# Mutating a nanobody against a clostridial nucleotidyltransferase

The target is a predicted nucleotidyltransferase from Clostridia, possibly a single domain of it.

Target sequence: MNSPEEVTRVRRFLLEREEKMRQARELARGQVIARLKHALQVVAPLFPVDRVYLYGSMLSGRWRQDSDLDLAVEGDLSSSELFKLWAELDRLLEQEIDLREMSRLPFREKIQREGILLYERKDPSPY

Starting nanobody, numbered sequentially along the chain: EVQLVESGGGLVKPGGSLRLSCAASGFTLSDYNMAWFRQAPGKEREFVSAIFWSGFTYYADSVKGRFTISRDNAKNSLYLQMNSLRAEDTAVYYCARGDPDRYSIRASSYDYWGQGTLVTVSS

A model of the two together, with the target as the first chain:
Amino acid sequence: MNSPEEVTRVRRFLLEREEKMRQARELARGQVIARLKHALQVVAPLFPVDRVYLYGSMLSGRWRQDSDLDLAVEGDLSSSELFKLWAELDRLLEQEIDLREMSRLPFREKIQREGILLYERKDPSPY
Amino acid sequence: EVQLVESGGGLVKPGGSLRLSCAASGFTLSDYNMAWFRQAPGKEREFVSAIFWSGFTYYADSVKGRFTISRDNAKNSLYLQMNSLRAEDTAVYYCARGDPDRYSIRASSYDYWGQGTLVTVSS
């Protein structure tokens, strides 16, 4: 039934398809992260934000294109400011945003170590 | 003990109205972010509306202009006024509580849930 040539051709096809899917997924992930960074460069300066990290599915390794974006924010934001920051990101992005204040997270040290830093306020220093 | 008890569901004709209630106990409702979700048969839970502890409201696009979320802090209760009901609004409606420092429309971001109240929109 299966000649050596047929087996080789099918195997090559499957390996090439898997590689194309992996590349497409990595490209889509990179585009989402780039759009998120851009949105934060526009919106975050309007608020007392020090840093914003991406975590969640990145830390679990299970990110998909339709996955929500889990964001942790560092800064001295009031409740009103935290809501307004979330609402602006929700308006600008197609993905669902879960925004949480970093100081309240029990795993904040893991996020600070292993998360993707998306935004960091450049100036002014508290000095 | 935290409890959320929904009521006010029922059978209504298309174009009709219903008002859902959620009685909260074991916590002060206005200290938290509160939301309504719904689940139609064979579908996943879907965000409907939220009122954040600061008083700001947010609506899913599918219900904007038809549904109004509100709360009564004296009664420790959350409400959903549903107008111009459609067949696609048929679902079990759930009241949910989320931490005040967390903003999301994702069901997994809410930590306490009621048992739900059924809304059926049918001719």

All structures and changes in binding described here are computed predictions, not measurements.

1. The first round tries R102E in CDR3, and predicted affinity is far lower. The binder's Arg102 forms a salt bridge with target Asp98 and also lies against target Arg100, despite their like charges. The glutamate variant cannot be placed reliably, but repulsion from Asp98 plausibly outweighs any attraction to Arg100. The starting nanobody remains the working design.

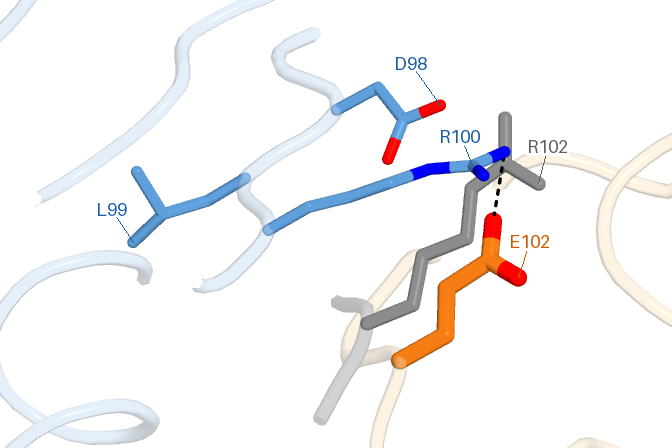
R102E beside target Asp98, Leu99 and Arg100, with the old side chain in gray, the new one in orange and target residues in blue. Dashes in these pictures mark polar contacts in a single prediction; the text counts only contacts that most of the models share.

2. S109A, also in CDR3, is predicted to be tolerated, with essentially no change. Ser109 hydrogen-bonds to target Asp98, which alanine only grazes, and the binder's Arg102 also stops resting against that aspartate. The serine hydroxyl therefore looks dispensable, but removing it gains nothing and the mutation is not kept.

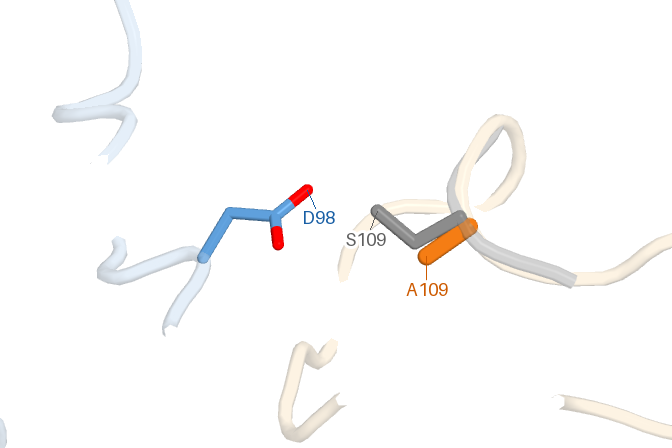
S109A shown with target Asp98.

3. In CDR2, F52L is predicted to impair binding. Phe52 rests against Phe83 on a target helix, and the leucine variant yields no trustworthy model of the complex. Since leucine is also hydrophobic, the size or flat face of the ring may be what matters. Phe52 stays.

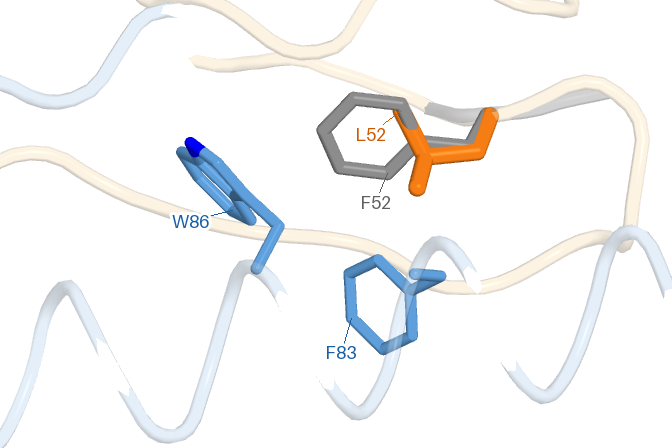
F52L laid onto the earlier design's pose, with target Phe83 and Trp86.

4. Predicted affinity decreases with R106K in CDR3. Arg106 reaches into an acidic cluster, forming salt bridges with target Asp68, Asp70 and Asp98. Where the lysine variant would sit is uncertain. It keeps the charge, so the loss suggests a need for arginine's broad guanidinium group, which can engage several carboxylates at once. The mutation is dropped.

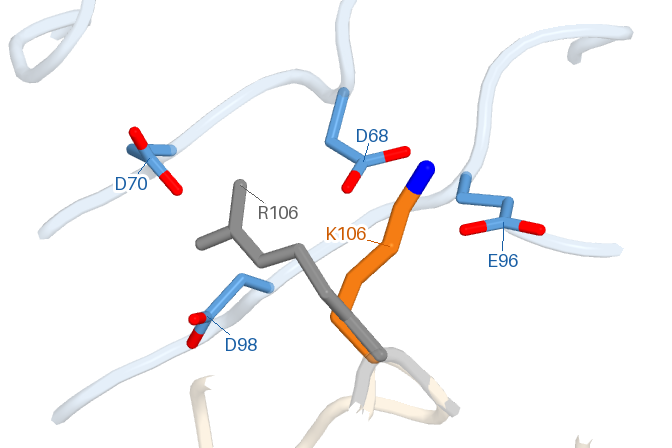
R106K superimposed on the earlier design's pose, with target Asp68, Asp70, Glu96 and Asp98.

5. The CDR3 mutation D101I is predicted to be severely damaging. The binder's Asp101 pairs with target Arg100, lies against target Arg104 and shares a main-chain hydrogen bond with target Glu101. No dependable arrangement emerges for isoleucine, but a hydrocarbon is probably a poor substitute for a negative charge beside these arginines. The working design is unchanged.

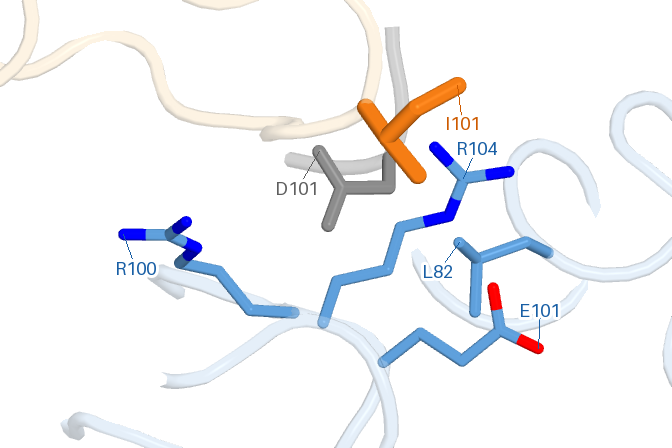
D101I among target Leu82, Arg100, Glu101 and Arg104.

6. With S104Y, further along CDR3, predicted affinity decreases sharply. Ser104 sits directly against target Asp98, which belongs to a strand. The variant's contacts cannot be assigned with confidence, though a likely explanation is that tyrosine is too bulky for a place where the loop runs so close to the target. Serine is retained.

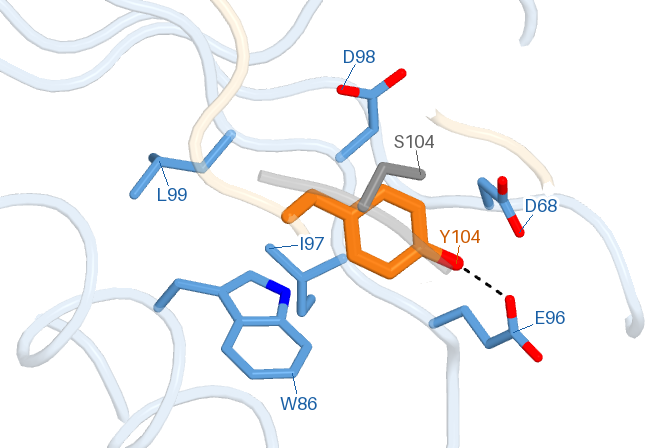
S104Y with target Asp68, Trp86 and the stretch from Glu96 to Leu99.

7. This round tests R106Y, and predicted affinity is lower. Tyrosine is large and can donate a hydrogen bond, but it cannot reproduce arginine's salt bridges to target Asp68, Asp70 and Asp98. That loss is the presumed cause, as the variant has no well-defined binding mode to inspect. Arg106 remains.

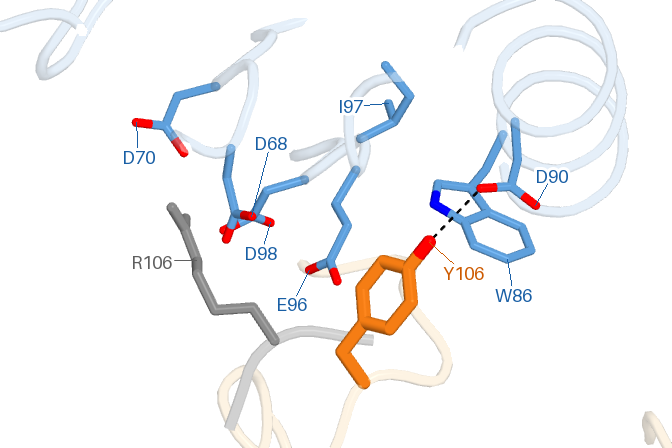
R106Y with target residues including Asp68, Asp70, Trp86, Glu96 and Asp98.

8. Y103D is predicted to impair binding greatly. In the middle of CDR3, Tyr103 nestles against target Leu82, Phe83 and Trp86 and hydrogen-bonds to target Ser79, while hydrogen bonds through its backbone reach target Trp86 and Leu99. The aspartate variant finds no convincing fit. Putting a short, charged side chain against this hydrophobic patch probably removes a central anchor, and the mutation is discarded.

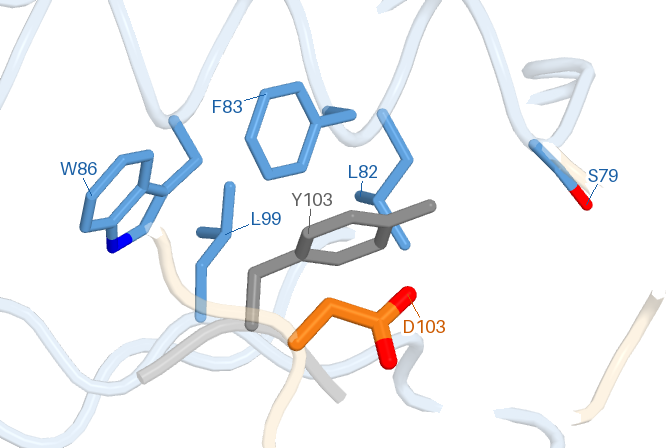
Y103D with target Ser79, Leu82, Phe83, Trp86 and Leu99.

9. Predicted affinity is lower with R102I. Isoleucine cannot make the arginine's salt bridge to target Asp98, and its β-branched shape may fit awkwardly against that residue and target Arg100, although the model is too uncertain to show this. The penalty is milder than with glutamate, consistent with adding no negative charge. The working design is still the starting sequence.

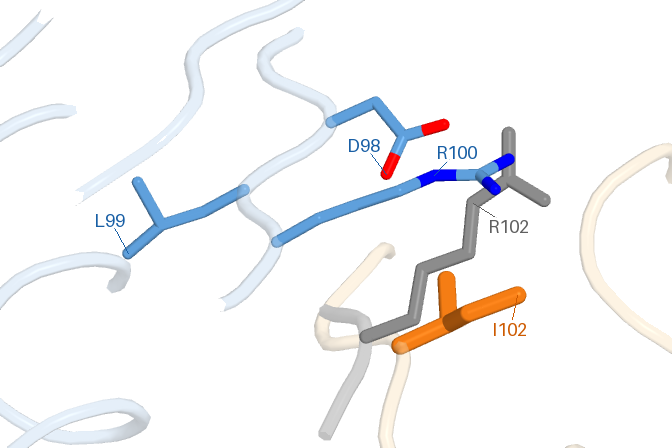
R102I next to target Asp98, Leu99 and Arg100.

10. W53A in CDR2 is predicted to improve binding by a large margin. Trp53 leans on target Ser79 and hydrogen-bonds to it, whereas alanine makes no persistent contact. The main-chain hydrogen bond between binder Asp101 and target Glu101 also disappears. These losses do not explain the gain; perhaps the bulky indole hinders the seating of the rest of the interface. This variant becomes the working design.

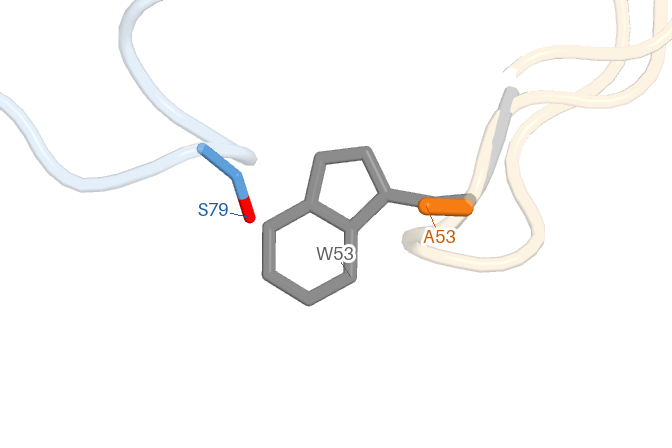
W53A shown with target Ser79.

11. Adding R102L is predicted to be advantageous. Leucine still lies against target Asp98 and Arg100, giving up the salt bridge to the former and removing the like charge beside the latter. Elsewhere, binder Tyr58 settles against target Ala87 and Asp90, and binder Ser104 trades simple contact with Asp98 for a hydrogen bond. A neutral side chain of suitable shape may suit this spot between opposite charges. The contrast with isoleucine could reflect branching or the presence of Ala53, and these rounds do not separate the two. R102L is carried forward.

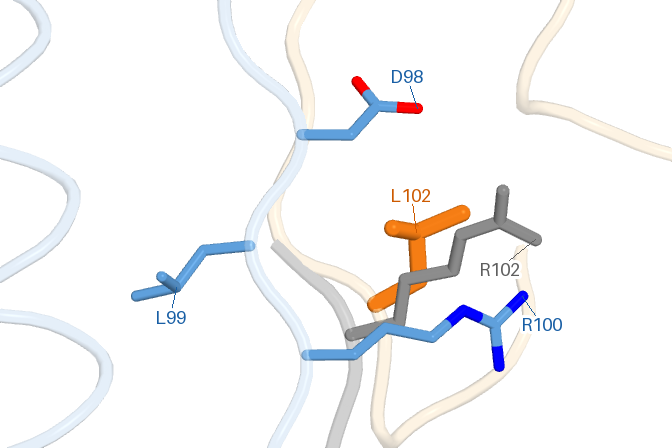
R102L alongside target Asp98, Leu99 and Arg100.

12. R106L makes predicted affinity much lower. In the working design, Arg106 now lies along target Asp68 and Glu96, with a salt bridge to Asp68. Leucine touches both residues but cannot form the ion pair. Binder Ser104 regains close contact with target Asp98, while binder Tyr58 loses touch with target Ala87. Taken with lysine and tyrosine, this suggests that the site needs both the charge and the geometry of arginine, which is kept.

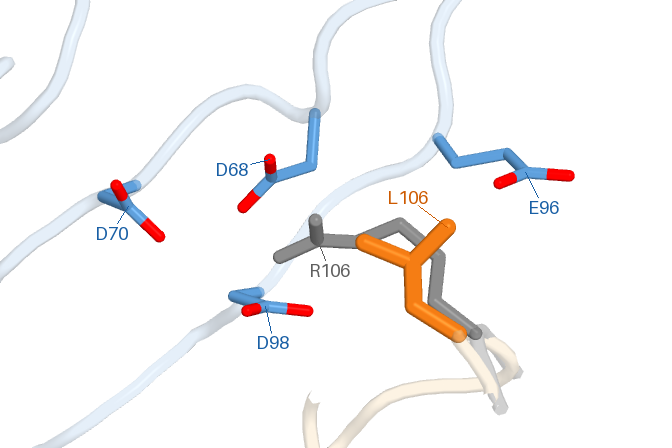
R106L with target Asp68, Asp70, Glu96 and Asp98.

13. S30G in CDR1 leaves predicted affinity about the same. Neither serine nor glycine engages the target consistently, which fits a position outside the interface. The mutation is not adopted.

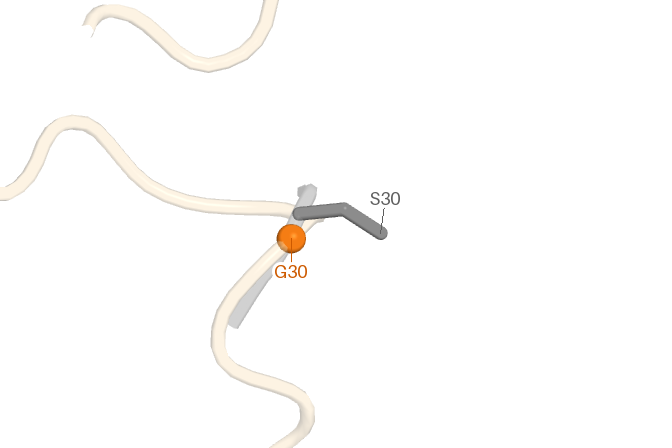
S30G, with no target residue near enough to draw.

14. The CDR2 mutation T57F is predicted to be tolerated, without clear gain or loss. Threonine only brushes target Phe83, and phenylalanine does no more, so the added ring apparently finds no useful partner. The working design keeps Thr57.

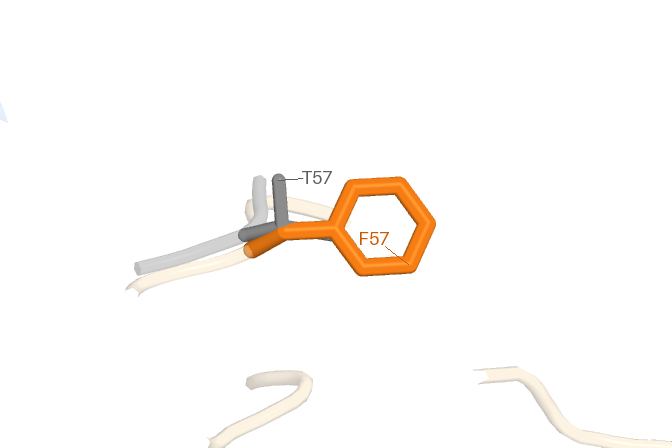
T57F, with no target residue within drawing distance.

15. With Y110F in CDR3, predicted affinity increases. Neither ring has a lasting contact with the target. Elsewhere in the loop, Tyr103 gains contact with target Leu99 and Ser104 with target Asp98, while Ile105 loses contact with target Glu96. The benefit is presumably indirect, perhaps a small adjustment of CDR3 once the hydroxyl is gone. The mutation is kept.

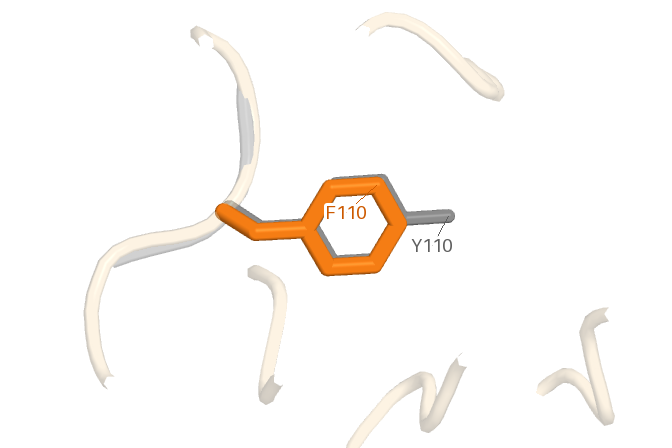
Y110F, with no target residue close enough to be shown.

The best design overall combines W53A, R102L and Y110F. Its predicted affinity is far higher than that of the starting nanobody, and its interface is modelled with confidence.

Final sequence: EVQLVESGGGLVKPGGSLRLSCAASGFTLSDYNMAWFRQAPGKEREFVSAIFASGFTYYADSVKGRFTISRDNAKNSLYLQMNSLRAEDTAVYYCARGDPDLYSIRASSFDYWGQGTLVTVSS

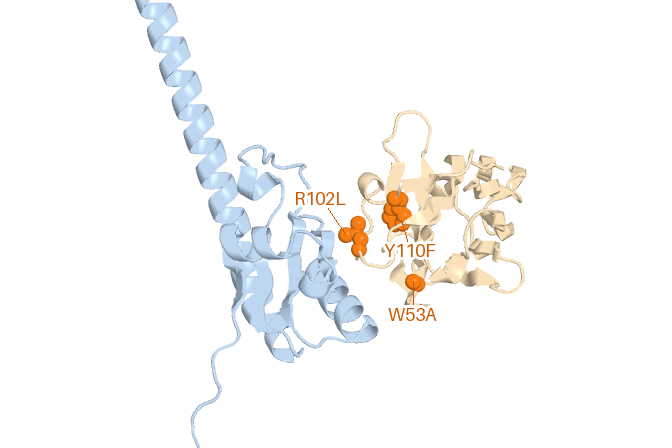
The whole final complex, with the target in pale blue, the binder in pale orange and the side chains that differ from the start as orange spheres.

The predictions favor a binder that covers the target's hydrophobic helical face with aromatic side chains. Binder Tyr103 lies against target Leu82, Phe83, Trp86 and Leu99, and binder Phe52 against Phe83 and Trp86. Aspartate at the first position or leucine at the second lowers predicted affinity. The binder's Phe56, Tyr58 and Ile105 complete this surface, with Tyr58 hydrogen-bonding to target Asp90, though none of them is tested by mutation.

Along the target's charged strand and its surroundings, the models prefer arginine at binder position 106, which ends up paired with target Asp68 and Glu96, and aspartate at binder position 101, which ends up paired with target Arg104. Between them in CDR3, they favor a small serine at 104 and, at least alongside Ala53, leucine at 102. Away from direct contact, alanine at binder position 53 and phenylalanine at 110 are preferred, while the mutations tried at 30, 57 and 109 matter little.

The predictions argue against giving the binder an acid or isoleucine at 102, a bulky ring at 53 or 104, a hydrophobic residue at 101, or any of the tested substitutes for Arg106, even lysine.